Researcher: The target is isochorismatase: MPAKNADLHGSAPDKCEVALLIIDMINDLEFPEGEMILPQALKVAKRIAALKARSVEAGVPVIYVNDNFGRWRSDFSAQVDHCLHDGVRGEKLTELLQPGTDDYFVLKPKHSGLYSTSLELLLDYLQARTLILTGIAGNICVLFTANDAYQRDFHLLVPADCTASNTCAENEAALEQMKLVLKADTRAAAEIELPRPGATGTKAQHRGSSGLVAGNCLLSQRDNGM

The starting binder is a nanobody: QLQLVESGGGLVQPGGSLRLSCEASGFTVSDWTPAWYRQAPGKQRELVAFIINHDQHILADSVKGRFTISRDNAKNTVYLQMNSLRPEDTAIYYCAKKERNNGGRSTVYWGKGTPVTVSS

Backbone model:
């Protein structure tokens, strides 16, 4: 992966009111519960990949926020290489969501992407005010990052089909908590309208309105054979 | 005992170069994201540069193409290479580490600062 040195902000957007966060999807899933979350994570990865493609086209910055697993404290490239080439359970997640050259990468030591990381500085630099939060686990790193973002007055979009937890019940409970307490909009990713490059002051718009979208658990039931 | 000590500032002519250093103690610089700030007289402290990860750095628009940030993990030190200096770069330069405490409040650890003056 070519280095993004300080002078190379070329075609990637430097400023946007919206940022897309992809949390813990570059993941070998070799921890004990990895088998439980993998089917849900694969469905979610496909949804996130589609949203990422739309985000890139719209000029929305994409930020991978990833646990360093105690091994890759500052070397995201090594983590990506491990997930692609070492025969790990989560290889397909990384294949679906392989980072591009214009993507940002933040390594986190704990659950929240905002704890002791560069994320806050990066979001300030980007002038982001709205965060689209995606990834795993919905009830852990996504939730704790959402809580820290809420405390910093970010507006939150947490598409229900773009998060996964070890169980459907845990994921649905987390989405409900974020919706009710953190005022997150949990509609499906396809219903999110993204801003255009050069538009100022415009929030991501909603195309339709409904309550909590039936999350990845419902999609899992329909698509578990994938 | 967490400390950040800046050095390398001084008086330089326009077009000149300086290399600032920030030595950390009490924590490992490779584990966190160091940042450089500056404060000109009568102005607010502004972000100059920070490291996102091993491969990615951000520089403020006013210094892009002229400044470079780097770190040396073996020396627990962060650097700011400043080239093509201009009078408007005159400021006290600080390195910083931002840390979140249990109450959700962020705490910024500042160094003492190192003054940089760019004038003929």

How does it sit?

Modeller: All structures and binding effects here are computed, not measured. Numbering is sequential along each chain, without an antibody scheme.

CDR2 supplies most contacts. Its Phe50, Ile52 and Ile58 cover a hydrophobic patch formed by target Tyr104, Leu121, Leu122 and Tyr125, while its Asn53 and Gln56 hydrogen-bond to the target's backbone at Phe105. In CDR3, Lys98 and Arg100 form salt bridges with target Glu120 and Asp148, respectively.

Researcher: Summarise what I52Q does to binding.

Modeller: Predicted binding is greatly reduced. Binder Ile52 rests against target Tyr104 and Leu122, whereas the mutant cannot be placed reliably. A polar amide probably suits this greasy patch poorly.

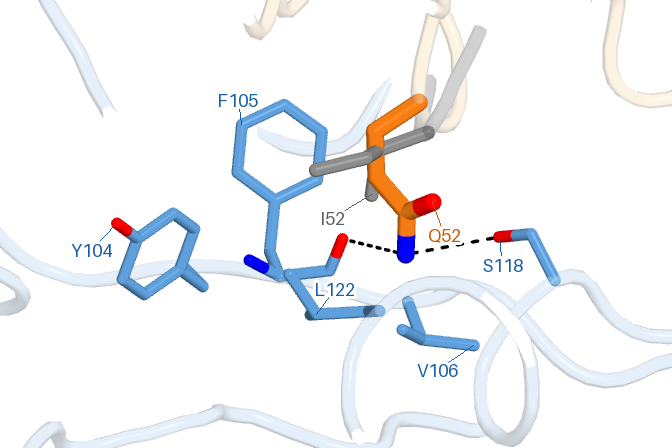
I52Q, with the old side chain gray, the new one orange, and target Tyr104, Phe105 and Leu122 among the blue residues. Each close-up shows one of several predicted models, with close polar atoms joined by dashes; only those that persist from model to model count as bonds in the text.

Researcher: Should T33H/F50W be considered a gain-of-binding mutant?

Modeller: No, it is predicted to lose heavily. Originally, CDR1's Thr33 touches target Ser118, and binder Phe50 lies against the target's helical Leu121, Leu122 and Tyr125. No convincing binding mode emerges afterwards. The larger rings may crowd the interface, but this pair cannot show which is responsible.

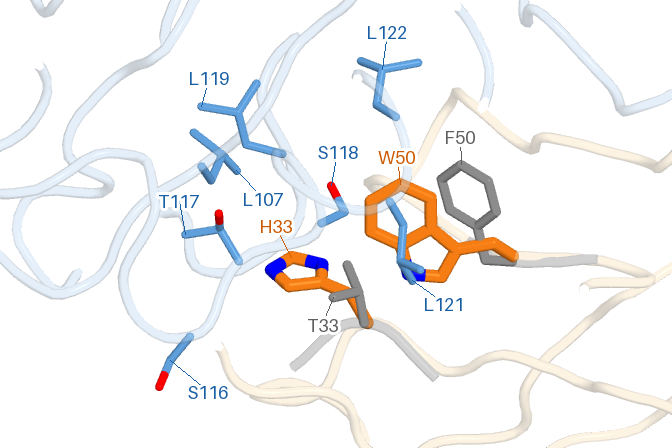
T33H/F50W overlaid on the earlier pose, with target Ser118, Leu121 and Leu122.

Researcher: Is binding better after T33N/F50Y, or not?

Modeller: Not better; it is predicted to be far worse. The same contacts are at stake, and placement is again uncertain. Tyrosine's hydroxyl could be costly to bury against leucines, though the asparagine may also contribute.

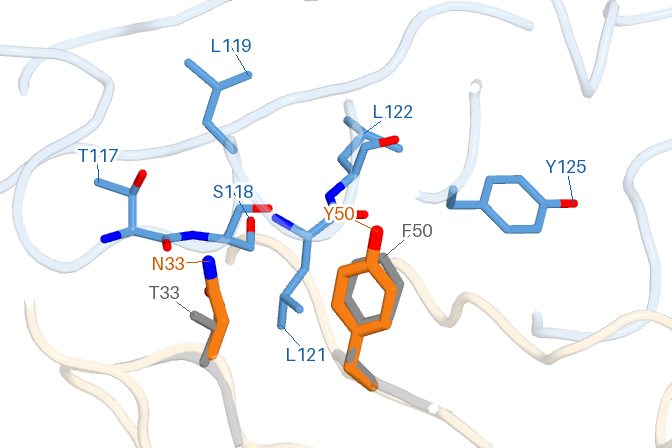
T33N/F50Y overlaid on the earlier pose, with target Ser118, Leu121, Leu122 and Tyr125.

Researcher: Is E99N harmful or helpful to the complex?

Modeller: Neither; the prediction is roughly neutral. This CDR3 position makes no lasting target contact as glutamate or asparagine, which probably explains why removing its charge matters little. The starting design remains the best so far.

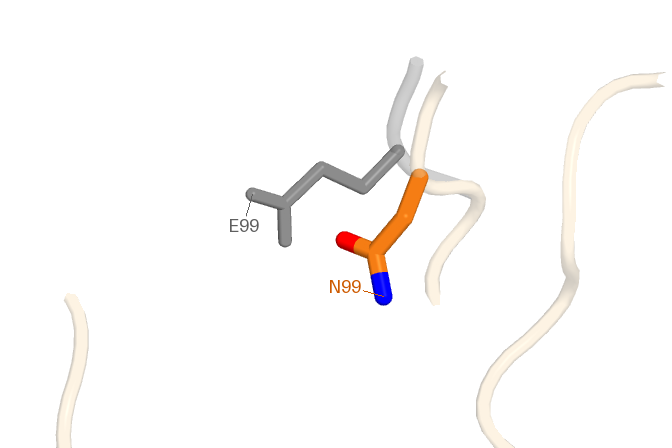
E99N, with the old binder overlaid on the new pose and no target residue near enough to draw.

Researcher: What is the binding consequence of D55E?

Modeller: Enhanced binding is predicted. In CDR2, Asp55 touches target Ala3 and sits near the negative charge of target Asp75. Glu55 still faces that charge, but now lies against target Asp75 and Ser77, hydrogen-bonding to that serine's side chain and to the backbone of target Phe76 and Ser77. The extra methylene plausibly brings these partners within reach.

The binder also shifts, and its Arg100 exchanges the salt bridge to target Asp148 for contact with target Ser116. D55E is carried forward.

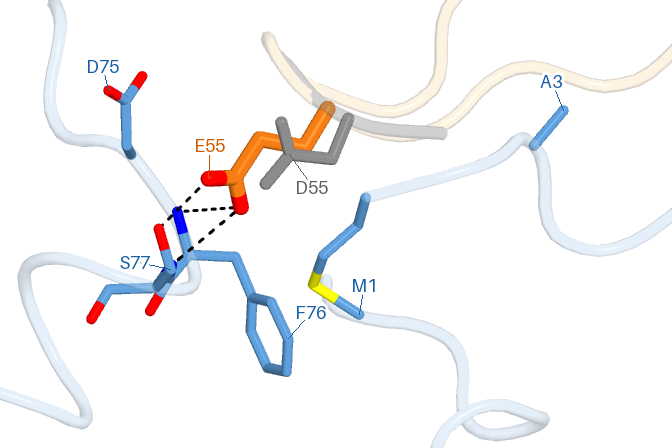
D55E with target Ala3, Asp75, Phe76 and Ser77.

Researcher: On that background, does F50W count as a gain in binding?

Modeller: No, a large loss is predicted. Binder Phe50 fits against target Leu121, Leu122 and Tyr125, while tryptophan leaves no dependable pose. Here the mutation acts alone, suggesting that this site cannot accommodate the larger ring.

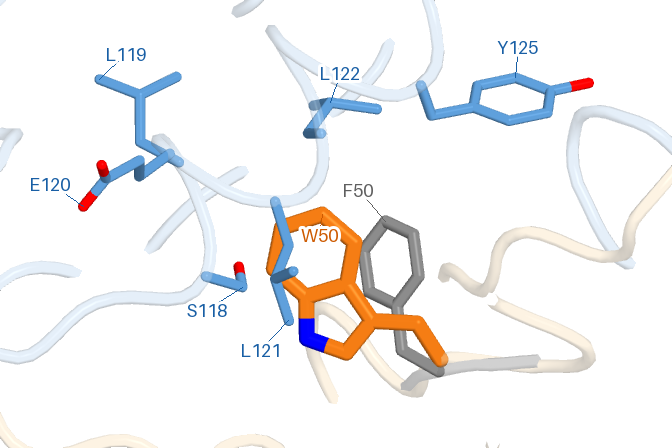
F50W overlaid on the earlier pose, with target Leu121, Leu122 and Tyr125.

Researcher: Does binding improve after I58T, or not?

Modeller: It doesn't; modelled binding is worse. In the best design so far, binder Ile58 reaches target Tyr104, Leu122 and Tyr125. Threonine, smaller and more polar, keeps only the last. Elsewhere, binder Arg100 regains its salt bridge, while binder Asp61 loses one with target Lys15. Poorer coverage of the hydrophobic patch is the likely cost.

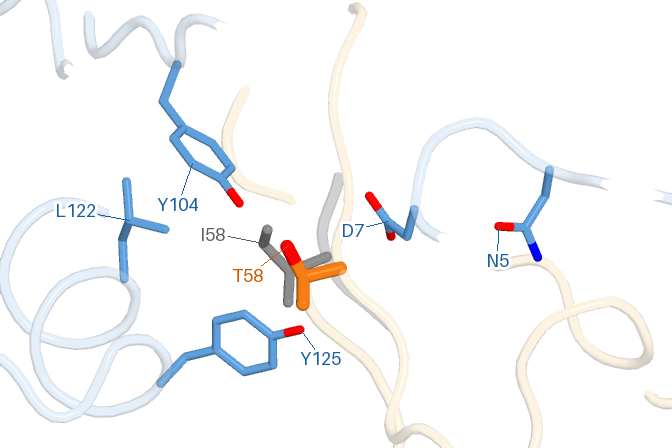
I58T with target Tyr104, Leu122 and Tyr125.

Researcher: Does E55V/I58F harm or help the complex?

Modeller: It is predicted to do severe harm, and the new contacts cannot be assigned with confidence. Valine cannot make binder Glu55's side-chain hydrogen bonds around target Ser77, and phenylalanine may fit badly where binder Ile58 meets the hydrophobic patch. Either or both could be responsible.

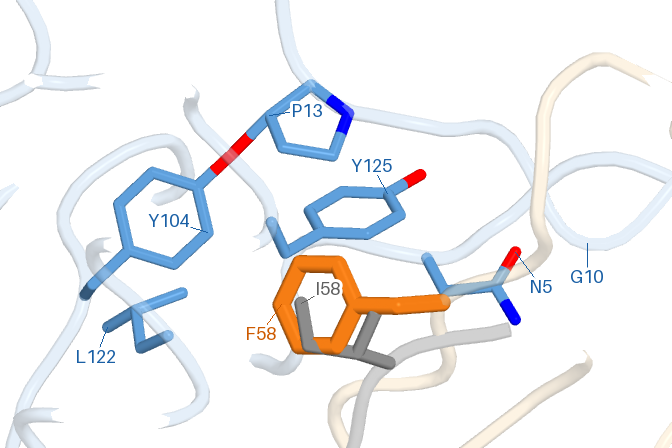
I58F with target Tyr104, Leu122 and Tyr125.

Researcher: Sum up the effect of W32Y/K98H on binding.

Modeller: Computed binding is enhanced. CDR1 position 32 has no persistent target contact with either ring. In CDR3, Lys98's salt bridge to target Glu120 gives way to histidine resting on target Leu121, perhaps extending coverage of the hydrophobic patch.

As the pose shifts, binder Thr33 gains a hydrogen bond to target Ser118 and binder Arg100 meets target Thr117, while framework links to target Lys15 and Tyr125 disappear. Neither mutation can be credited separately, and both are kept alongside D55E.

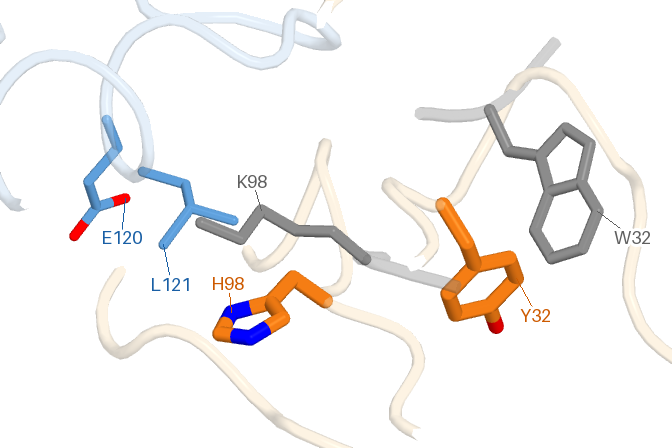
W32Y/K98H with target Glu120 and Leu121.

Researcher: Should F50Y/N102P be classed as gaining binding?

Modeller: No, it is expected to bind far more weakly. Beforehand, binder Phe50 sits on the hydrophobic helix and CDR3's Asn102 only grazes target Arg152; afterwards, the arrangement is unresolved. Proline could distort the loop, although every mutant replacing binder Phe50 so far fares badly.

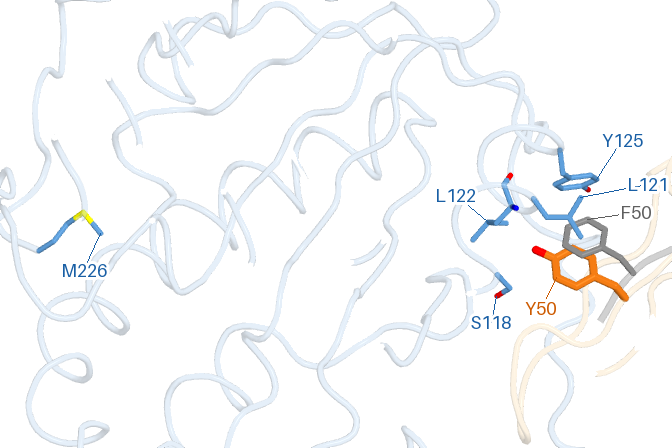
F50Y with target Ser118, Leu121, Leu122 and Tyr125.

Researcher: Is binding better with I52S/N53M, or not?

Modeller: No, it is much worse in the prediction. Binder Ile52 contacts target Tyr104 and Leu122, and its neighbour Asn53 hydrogen-bonds to the backbone of target Phe105. The mutant has no trustworthy placement. Serine offers less hydrophobic surface and methionine lacks the amide, so both anchors may suffer.

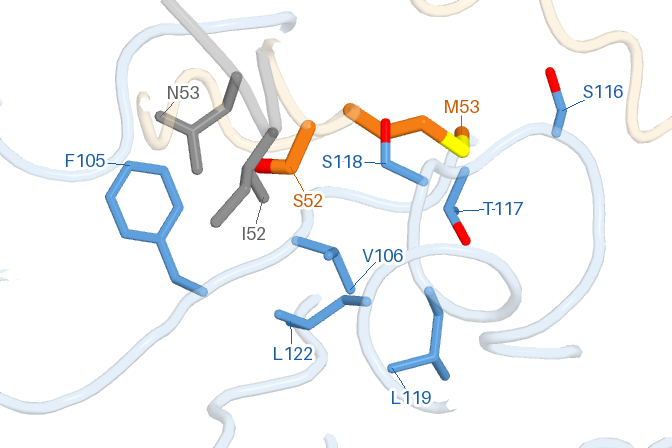
I52S/N53M overlaid on the earlier pose, with target Phe105, Ser118 and Leu122.

Researcher: Is E55W/H98F harmful or helpful?

Modeller: Very harmful, according to the prediction. Binder Trp55 touches target Lys4 and Phe105 and makes backbone hydrogen bonds with target Asn5 and Ala6, but gives up glutamate's bond to target Ser77. Binder Phe98 retains histidine's contact with target Leu121, while binder Thr33 loses its bond to target Ser118. Those lost bonds may outweigh the new ones, but the mutations' effects cannot be separated.

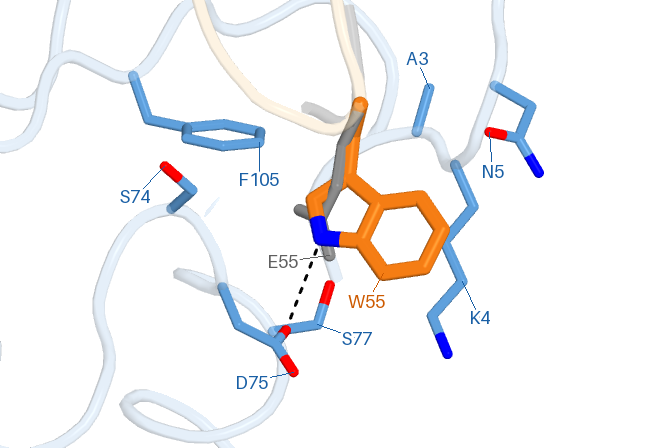
E55W with target Lys4, Asn5, Ser77 and Phe105.

Researcher: Summarise the binding consequence of L59I/N101Y.

Modeller: Predicted binding is enhanced. CDR2 position 59 only skims the target with either side chain. In CDR3, Asn101 merely brushes target Tyr115 and Ser116, whereas tyrosine nestles against target Leu114, Tyr115, Asp148 and Arg152, with a backbone-to-backbone hydrogen bond to target Ser116.

A ring with a polar tip plausibly suits this mix of hydrophobic and charged residues, though no mutant isolates its contribution. Both mutations join the best design so far.

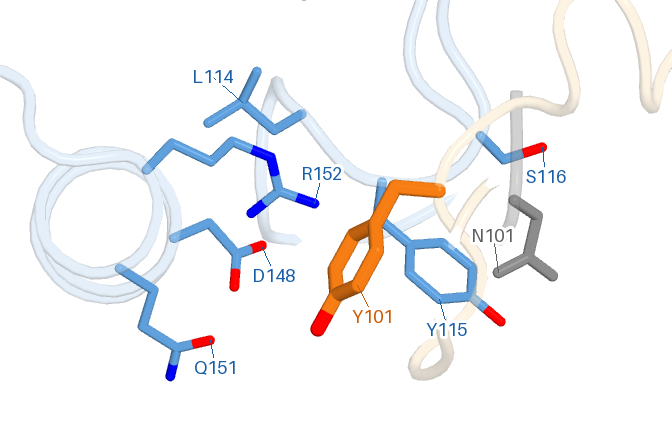
N101Y with target Leu114, Tyr115, Ser116, Asp148 and Arg152.

Researcher: Is R100Q a gain-of-binding mutant?

Modeller: No, predicted binding falls sharply. Binder Arg100 lies along target Ser116 and Thr117 and hydrogen-bonds to target Ser118. Glutamine instead bonds to target Arg152 and the backbone of target Leu114 and Tyr115. The binder shifts, regaining the framework links but losing hydrogen bonds from its Thr33 to target Ser118 and from its Glu55 to target Phe76. Arginine may therefore help hold the wider interface in position.

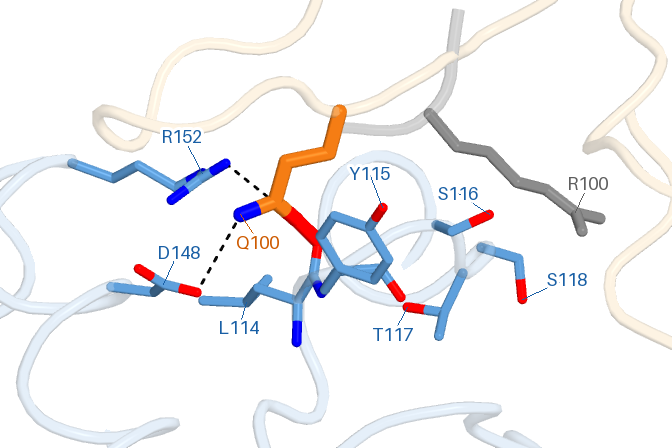
R100Q with target Leu114, Tyr115, Ser116, Thr117, Ser118 and Arg152.

Researcher: Is binding better after T33Y/R100L, or not?

Modeller: Not better; it is modelled as worse. Binder Thr33 bonds to target Ser118 and touches target Leu121, but tyrosine finds no stable partner. Binder Leu100 still lies along target Ser116 and Thr117 and bonds through its backbone to target Arg152, yet lacks arginine's bond to target Ser118. The pose shifts, and binder Ile52 also loses its backbone bond to that serine. Losing this network probably hurts, though each mutation's share is unclear.

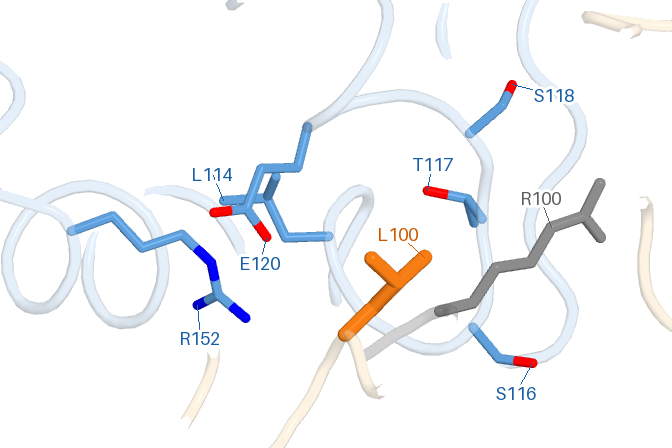
R100L with target Ser116, Thr117, Ser118 and Arg152.

Researcher: Which design ranks highest overall?

Modeller: The one carrying W32Y/D55E/L59I/K98H/N101Y: QLQLVESGGGLVQPGGSLRLSCEASGFTVSDYTPAWYRQAPGKQRELVAFIINHEQHIIADSVKGRFTISRDNAKNTVYLQMNSLRPEDTAIYYCAKHERYNGGRSTVYWGKGTPVTVSS

It is predicted to bind far better than the start, with moderate confidence in the modelled interface.

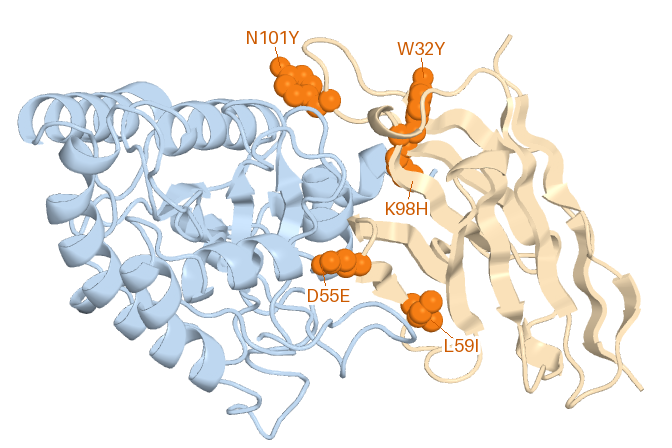
The whole final complex, with the target pale blue, the binder pale orange and the W32Y/D55E/L59I/K98H/N101Y side chains as orange spheres.

Researcher: What does this target want from a binder?

Modeller: The predictions favor a closely fitted hydrophobic centre, with binder Phe50, Ile52 and Ile58 covering target Tyr104, Leu121, Leu122 and Tyr125. Around it, they favor well-placed hydrogen bonds: amides at binder positions 53 and 56 for the target's backbone near Phe105, glutamate at 55 for the region around target Ser77, and binder Thr33 and Arg100 for target Ser118. The rings of binder His98 and Tyr101 appear to extend the packing, although each arrives with a second mutation.

They disfavor enlarging binder Phe50, making Ile52 or Ile58 polar, and replacing Arg100 with glutamine. Evidence from paired mutations also cautions against hydrophobic residues at binder positions 55 and 100, and bulky ones at 33.